Researcher: This site on a DUF5085 family protein from Ruminococcus mixes greasy helical side chains with acidic loops. How can an antibody Fv cover the first while satisfying the second?

Target: MQITEHQSIHIDNLISYNTNIRYSDILKLTHYISDNIKVLDLTQKDKIIFSEKNHLPDDTVNVNILIPVNEIIPKCEEFDYRPVFHLDNAVIIRHEGNWTEIHNTETVLHEFIENNNFKTVTSSYYIVVRNGNSNSEDCIIDICIGVEAQSHR

Starting Fv: VH: QVQLVQSGAEMKKPGSSVKVSCKASGGSFNIGFMDWVRQAPGQGLEWMGGINLFRGRTKYAEKFQGRLTITADRATNTAYMELSSLRFEDTAIYYCARRSTDLPRAGALAYWGQGTLVTVSS VL: DIVMTQSPLSLPVTPGEPASISCRSNQSYLYDSGYPNLNWYLQRPGQSPQVLIYFIDWRLPGVPDRFSGSGSGTDFTLKISRVEAEDVGVYYCMQTSQYPYTFGPGTKVDIK

Predicted structure:
């Protein structure tokens, strides 16, 4: 399993959506949102990014979902506009397989960070490279954590 | 909470036109869609077309292309449909319906007007 | 155009018993996902339609959990686990995956 370092991520023009969802349903939710971007007369121009804000009872999580789109969008009560998503210096691991196993992959990333004495400056971001099927199988998710730049090390 | 209030019933002759209004209150209209759905007596629901309330872009079912015009006035939060060259078979209840702005539900017609009966008779 | 069909068109029920309504499309309208944008509506007598379920199987807030949706591909089902008197009306499926959006013909649920 390969971890990449020193990655820069920059995506412009995003819809920001917050909701509570059962953890097992996050990918299904991102899929529904992606399809409904078309229903809203918009085009998704890059991968969906999500992050977890709070864990709640009954395996529920508060999530923020970022959807890169082709047009500037006015704000409304249900979602907001975000001009940019940017990580300057990220460590990234790719998860391939079943969504239910994502914690195993994330543990590997956190161990790498600890073993190499990186200082994290962001929480985990999840980039949906491939959503997978209806059972959340065959997904590809990049797990990204921003870290401080290390001078001359 | 979004509420949709439509204009009153209309009696029309064949060959004339009808314009039905749909005034929305509550919620945001900065990014949303208003659709028009009709229901002939004893029949099912038929989607006619819709308008992107922010962009003004319209879509029409092919059978109404050339006869149906959907417009919106964001200053008054009111959408309109105008159906021309009326026929007896255009007798129906005409509904406006607003799509949900909650992203996972945006394909659902979440809020409906009370309906406007348009009767076409000689 | 996507043609939606429903079966049965008329469904007499006894209160407290289950009911099941089938909806089928004449062709697949899947994009990349395998999940068509399929919704279910109830129109009670003399009322405007109301949405019950979006995206095959997600209930809107406030919809009783006796209503459930399922399906994939071209075949979809709405189930009512225990029919109540207030469930009388006409049930429509609707696809919003491709223009023009289309409804099924409706299934009238009525008390025996």
């Amino acid at each position: 399993m390969q971890i990449t370092e020193h990655q820069s991520i920059h995506i412009d023009n995003l819809i920001s959506y917050n909701t509570n969802i059962r953890y097992s349903d996050i990918l299904k939710l991102t899929h529904y949102i992606s399809d409904n971007i078309k229903v809203l007369d918009l085009t998704q121009k890059d991968k969906i990014i999500f992050s977890e804000k709070n864990h709640l009872p009954d395996d529920t999580v508060n999530v923020n979902i970022l959807i890169p789109v082709n047009e500037i969008i006015p704000k409304c009560e249900e979602f907001d506009y975000r001009p940019v998503f940017h990580l300057d210096n990220a460590v990234i691991i790719r998860h391939e397989g079943n969504w239910t196993e994502i914690h195993n992959t994330e543990t590997v990333l956190h161990e790498f960070i600890e073993n190499n004495n990186f200082k994290t400056v962001t929480s985990s971001y999840y980039i949906v490279v491939r959503n997978g099927n209806s059972n959340s199988e065959d997904c590809i998710i990049d797990i990204c954590i921003g870290v401080e730049a290390q001078s001359h090390r | 909470q979004v509420q949709l209030v439509q204009s009153g019933a209309e009696m029309k002759k064949p060959g004339s036109s009808v314009k039905v209004s749909c005034k929305a209150s509550g919620g945001s209209f900065n990014i949303g869609f208003m659709d028009w759905v009709r229901q002939a007596p004893g029949q099912g629901l038929e989607w006619m077309g819709g308008i992107n309330l922010f962009r003004g872009r319209t879509k029409y079912a092919e059978k109404f292309q050339g006869r149906l015009t959907i417009t919106a006035d964001r200053a008054t939060n009111t959408a309109y449909m105008e159906l021309s060259s009326l026929r007896f078979e255009d007798t129906a209840i005409y509904y406006c319906a607003r799509r949900s702005t909650d992203l996972p539900r945006a394909g659902a017609l979440a809020y409906w007007g009370q309906g406007t009966l348009v009767t076409v008779s000689s | 155009d996507i043609v939606m069909t429903q079966s049965p068109l008329s469904l007499p029920v006894t209160p407290g018993e289950p009911a099941s309504i089938s909806c089928r499309s004449n062709q697949s309208y899947l994009y990349d996902s395998g999940y068509p944008n399929l919704n279910w509506y109830l129109q009670r007598p003399g009322q405007s339609p109301q949405v019950l379920i979006y995206f095959i199987d997600w209930r809107l807030p406030g919809v009783p959990d006796r209503f459930s949706g399922s399906g994939s591909g071209t075949d979809f089902t709405l189930k009512i686990s225990r029919v109540e008197a207030e469930d009388v009306g006409v049930y429509y499926c609707m696809q919003t995956s491709q223009y023009p959006y289309t409804f099924g013909p409706g299934t009238k649920v009525d008390i025996k």

Numbering is sequential along each chain. H: and L: mark the heavy and light chains, and target residues have no prefix.

Modeller: The structures are computer models, and every binding effect is predicted from them, not measured.

Researcher: If we put arginine in place of H:Asn30, do we lose affinity?

Modeller: No, predicted affinity is kept. The asparagine only grazes Pro74 and the arginine finds no lasting partner. The starting design stays the baseline.

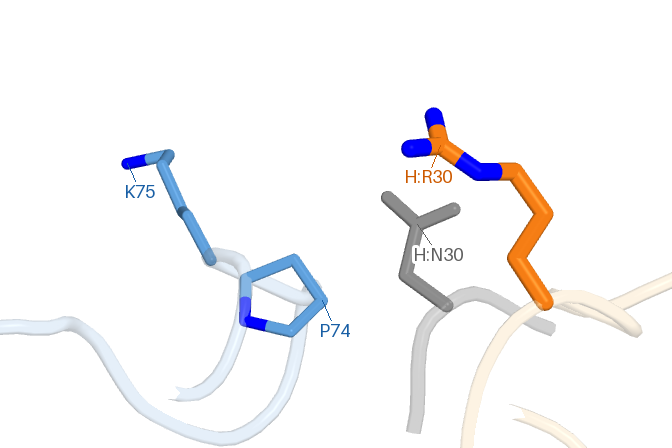
Arginine in place of H:Asn30 near Pro74 and Lys75, with the old side chain gray, the new one orange and target residues blue. The close-ups each come from a single predicted structure, whose polar contacts are dashed; only those that persist from model to model count as bonds in the text.

Researcher: Are leucine in place of L:Phe55 and isoleucine in place of L:Thr96 likely to make the binder stickier?

Modeller: No, the prediction is about unchanged, so neither carries forward. Leucine still lies against Tyr32, though a backbone hydrogen bond goes. Isoleucine, like threonine, merely brushes Val39.

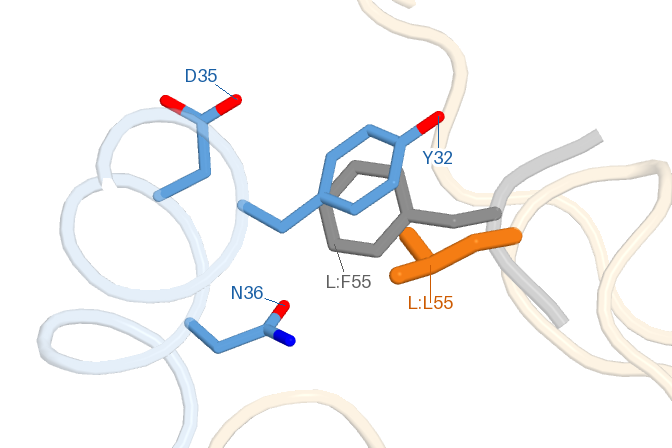
Leucine in place of L:Phe55, with Tyr32, Asp35 and Asn36.

Researcher: What would you expect from glutamine in place of H:Gly107, tyrosine in place of L:Ser33 and isoleucine in place of L:Trp58?

Modeller: Weaker binding, likely, so the baseline stays. Glutamine hydrogen-bonds to Asn36, but L:Asn37 stops doing so. Tyrosine loses serine's hydrogen bond to His31, and isoleucine misses Leu29. Any of these could contribute.

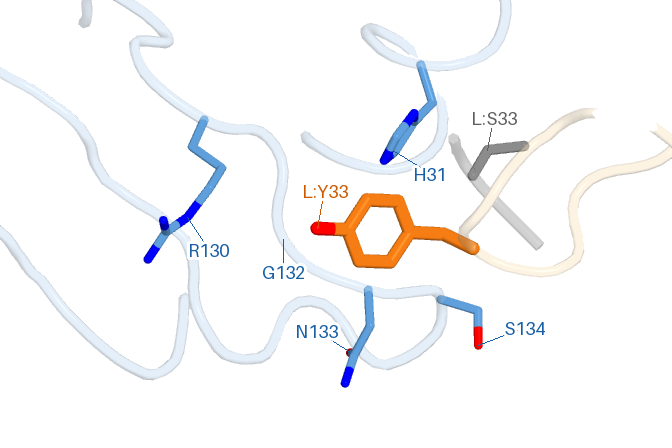
Tyrosine in place of L:Ser33 near His31 and Asn133, with the old binder laid onto the new pose.

Researcher: Does serine in place of L:Tyr99 cost affinity?

Modeller: No, modelled affinity holds, as does the baseline. The ring hardly reaches Val39, so there seems little to lose.

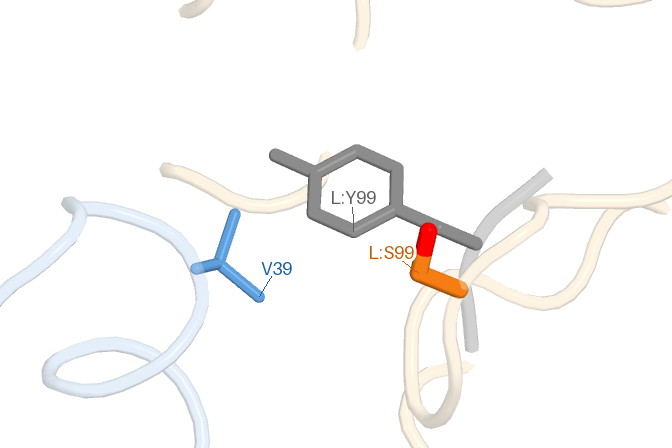
Serine in place of L:Tyr99, with Val39.

Researcher: Is the binder stickier with leucine in place of L:Trp58?

Modeller: No, it is predicted to bind similarly, and tryptophan stays. Leucine gives up Leu29 but keeps Tyr32, suggesting the large ring is dispensable.

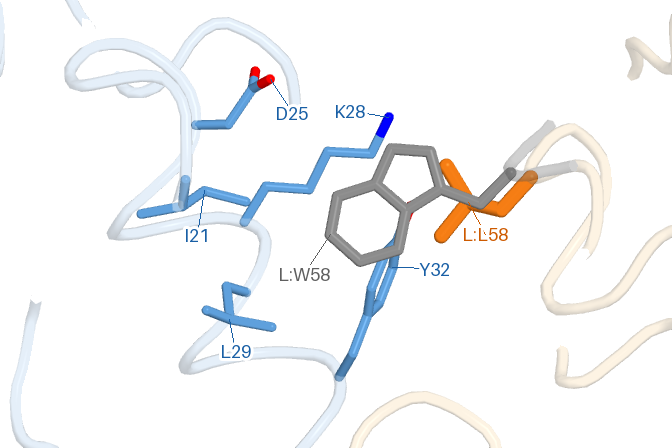
Leucine in place of L:Trp58, with Lys28, Leu29 and Tyr32.

Researcher: What should I expect from proline in place of H:Leu103 and leucine in place of H:Ala106?

Modeller: Expect stronger binding, probably; this mutant becomes the baseline. In heavy CDR3, proline keeps the contacts with Tyr17, Ile33 and Phe79, though backbone hydrogen bonds to Asn36 disappear. Alanine touches Asn36 and Leu40, while leucine also reaches Ile37 and Val39. Fuller coverage of the greasy helix may explain the pair's gain.

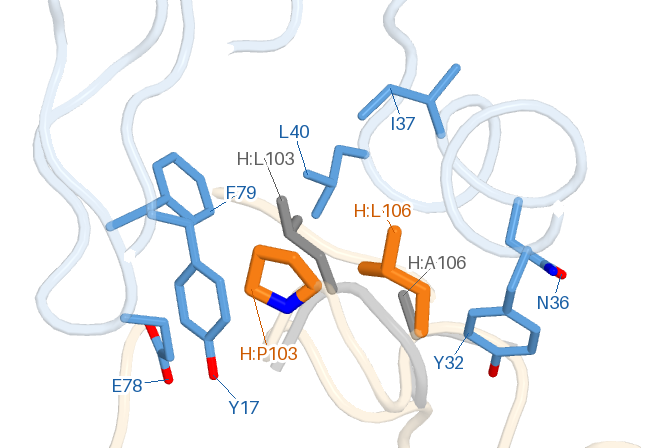
Proline in place of H:Leu103 and leucine in place of H:Ala106, with Tyr17, Ile37, Leu40 and Phe79.

Researcher: With serine in place of H:Asn52, phenylalanine in place of H:Arg99 and asparagine in place of H:Asp102, do we lose affinity?

Modeller: No, we gain it in the prediction, and all three enter the baseline. Serine adds a hydrogen bond to Asp41. Phenylalanine gives Val39 a nonpolar neighbour instead of a charged one. Asparagine keeps the Tyr17 hydrogen bond while removing a negative charge beside Glu78. Each is plausible, but none is isolated.

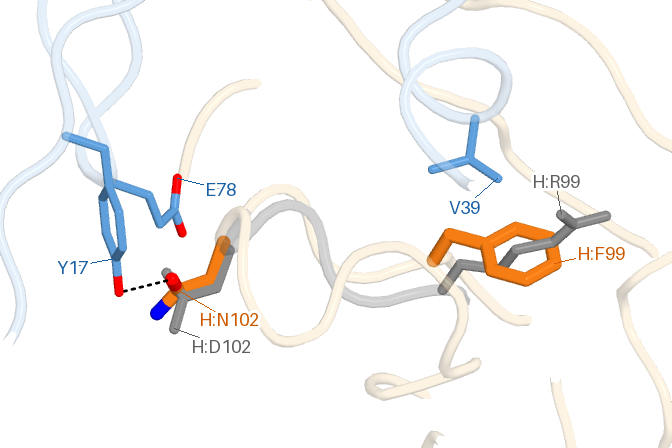
Asparagine in place of H:Asp102 and phenylalanine in place of H:Arg99, with Tyr17, Val39 and Glu78.

Researcher: Would isoleucine in place of L:Asp32 make it stickier?

Modeller: No, computed binding is level, so aspartate remains. Neither side chain makes sustained contact with the target.

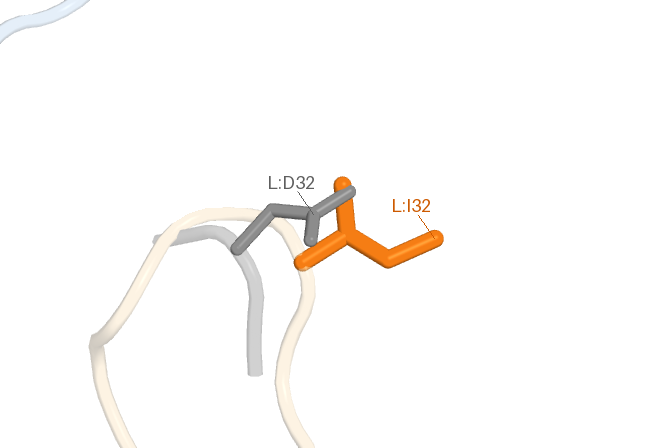
Isoleucine in place of L:Asp32, with no target residue close enough to draw.

Researcher: What would you expect from isoleucine in place of H:Leu106, phenylalanine in place of L:Ser33 and arginine in place of L:Phe55?

Modeller: Expect weaker binding; all three are dropped. Isoleucine touches the same residues as leucine. Phenylalanine loses serine's hydrogen bond to Asp35 and shifts toward Asn133. Arginine keeps Tyr32 but loses Lys28, perhaps through charge repulsion. The light-chain mutations look likelier causes, without proof.

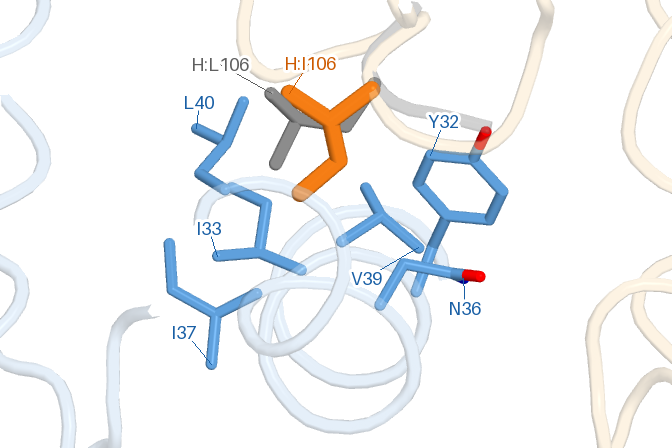
Isoleucine in place of H:Leu106, with Asn36, Ile37, Val39 and Leu40.

Researcher: If we put aspartate in place of H:Ser28, serine in place of L:Asp57 and isoleucine in place of L:Thr96, do we lose affinity?

Modeller: No, predicted affinity rises, giving a new baseline. Serine at H:28 only skims the loop, whereas aspartate rests against Cys76 and hydrogen-bonds to the Glu77 backbone, despite the like charge nearby. L:Ile96 makes a backbone hydrogen bond to Lys38, and L:Ser57 gives up the salt bridge to Lys28. The new hydrogen bonds may outweigh those costs.

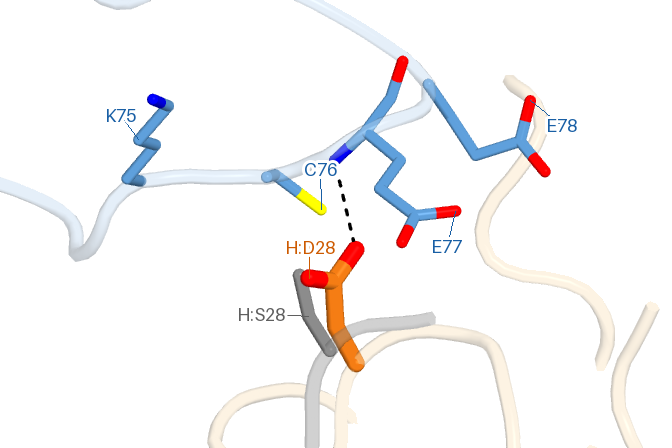
Aspartate in place of H:Ser28, with Lys75, Cys76 and Glu77.

Researcher: Is tryptophan in place of H:Gly32 likely to make it stickier?

Modeller: No, the model makes it less sticky, so glycine stays. Glycine sits lightly by Val39 and Leu40. Tryptophan reaches Pro74, but H:Asn30 loses that contact and H:Asp28 stops resting on Glu77, suggesting that the bulk disturbs heavy CDR1.

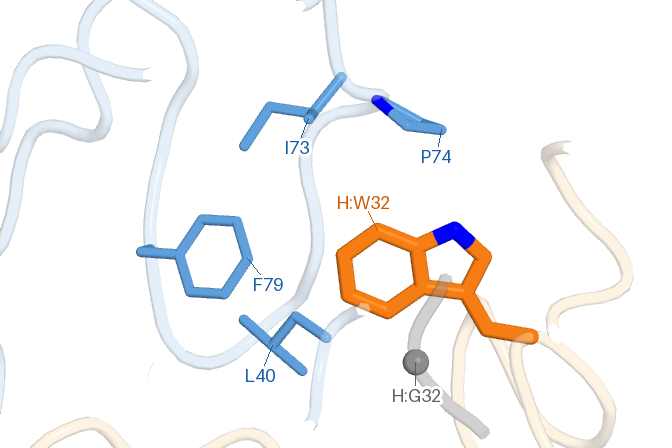
Tryptophan in place of H:Gly32 near Leu40 and Pro74, with the old binder laid onto the new pose.

Researcher: What should I expect from aspartate in place of H:Gly27 and serine in place of H:Thr101?

Modeller: Expect roughly unchanged binding, and the same baseline. Glycine hardly meets Glu77, and aspartate finds no partner. Serine trades threonine's Leu40 contact for Glu78. Elsewhere, heavy CDR3's gains on the helix may offset lost contacts at H:Asp28.

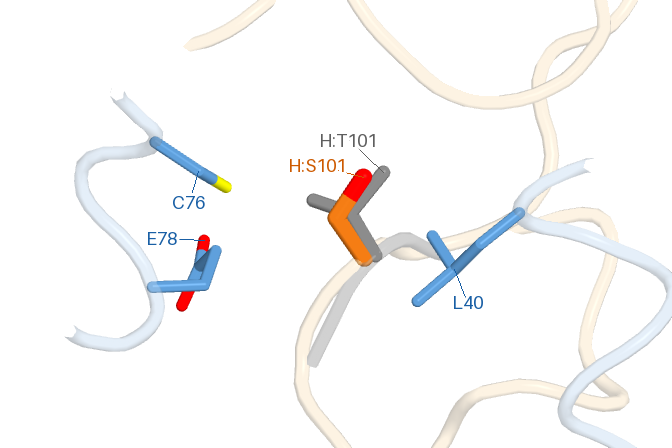
Serine in place of H:Thr101, with Leu40, Cys76 and Glu78.

Researcher: Do serine in place of H:Thr101, histidine in place of H:Gly107 and lysine in place of L:Tyr54 cost affinity?

Modeller: Yes, predicted affinity falls sharply, and the baseline stands. Histidine loses glycine's backbone hydrogen bond to Tyr32. Lysine, in the framework, swaps ring packing against Tyr32 for a hydrogen bond. Serine loosens from Leu40, but is tolerated in the previous mutant, so I suspect the changes around Tyr32.

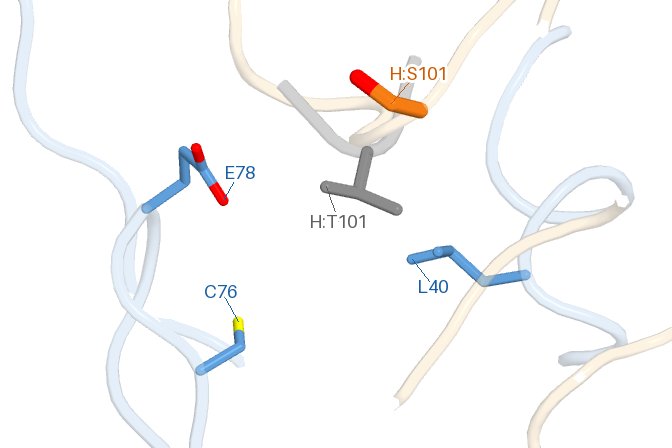
Serine in place of H:Thr101 in this mutant, with Leu40, Cys76 and Glu78.

Researcher: Is it stickier with leucine in place of L:Tyr31 and serine in place of L:Tyr35?

Modeller: No, modelled binding is much the same, and neither is adopted. Leucine keeps the Asp35 contact. Serine loses tyrosine's contacts with His31, Asn133 and Ser134, and the contacts don't explain why that costs so little.

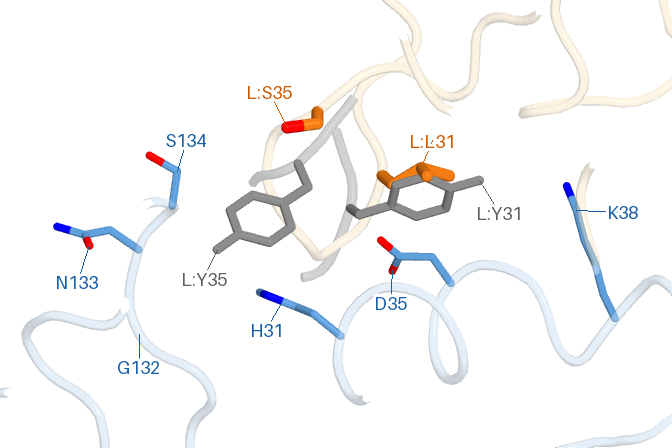
Serine in place of L:Tyr35 and leucine in place of L:Tyr31, with His31, Asp35, Asn133 and Ser134.

Researcher: What would you expect from arginine in place of H:Pro104?

Modeller: Stronger binding, probably, and it joins the baseline. Proline touches only Tyr17. Arginine also lies along Ile21 and Leu29, and hydrogen-bonds to Thr19 and the Asn20 backbone. Its nonpolar stem and polar tip appear to suit this mixed surface, even without a salt bridge.

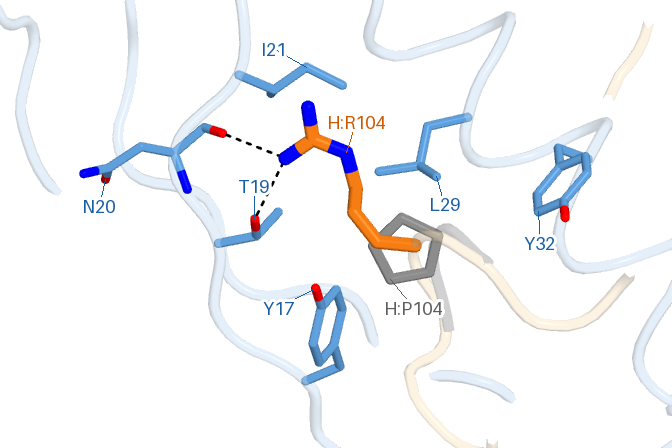
Arginine in place of H:Pro104, with Tyr17, Thr19, Asn20, Ile21 and Leu29.

Researcher: With tryptophan in place of H:Phe33 and asparagine in place of L:Tyr35, do we lose affinity?

Modeller: No, computed affinity is kept, and so is the baseline. Tryptophan retains Val39 and Asp41, adding a hydrogen bond to the Lys38 backbone. Asparagine exchanges tyrosine's broad contacts for a hydrogen bond to His31.

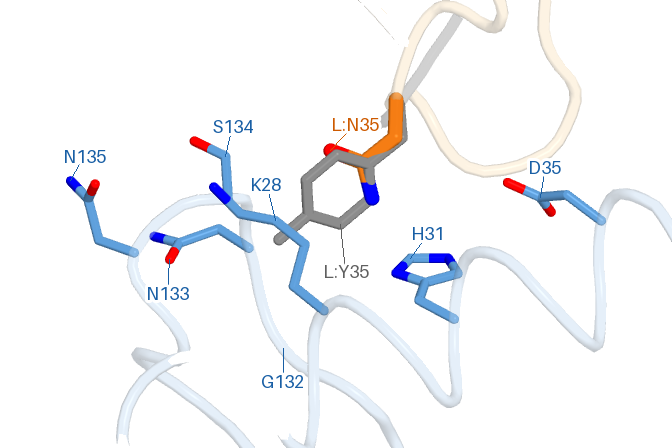
Asparagine in place of L:Tyr35, with Lys28, His31, Asn133 and Ser134.

Researcher: Which design is best overall?

Modeller: The baseline carrying H:Arg104, predicted to bind far better than the start, with a confidently modelled interface: VH: QVQLVQSGAEMKKPGSSVKVSCKASGGDFNIGFMDWVRQAPGQGLEWMGGISLFRGRTKYAEKFQGRLTITADRATNTAYMELSSLRFEDTAIYYCARFSTNPRRLGALAYWGQGTLVTVSS VL: DIVMTQSPLSLPVTPGEPASISCRSNQSYLYDSGYPNLNWYLQRPGQSPQVLIYFISWRLPGVPDRFSGSGSGTDFTLKISRVEAEDVGVYYCMQISQYPYTFGPGTKVDIK

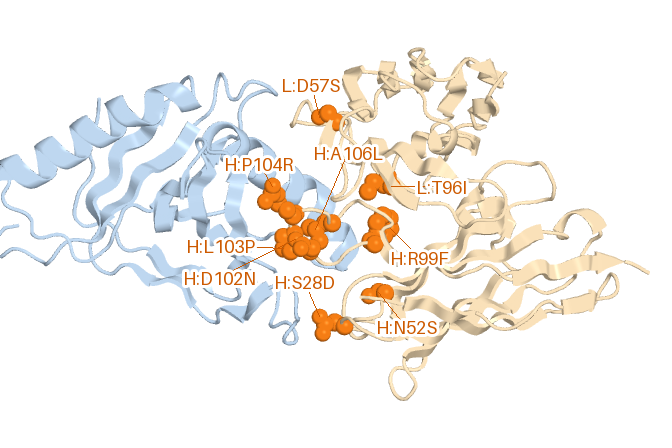
The final complex, with the target pale blue, the binder pale orange and side chains differing from the start as orange spheres.

Researcher: What does this target want from a binder?

Modeller: The predictions favor nonpolar cover from heavy CDR3: H:Pro103 against Tyr17, Ile33 and Phe79, H:Leu106 along Ile37, Val39 and Leu40, and H:Phe99 on Val39. They also favor a long hydrogen-bond donor at H:104, the only gain traced to a single mutation.

Around that core, the best model meets Asp41 and Glu71 with H:Ser52, H:Arg55 and H:Arg57, places neutral H:Asn102 beside Glu78, and bonds H:Asp28 to the Glu77 backbone. Light-chain rings cover Tyr32, though L:55 and L:58 tolerate leucine.

The predictions argue against bulk at H:Gly32. More tentatively, since these mutations come in groups, they argue against enlarging H:Gly107, putting rings at L:Ser33, or placing positive charges at L:54 and L:55.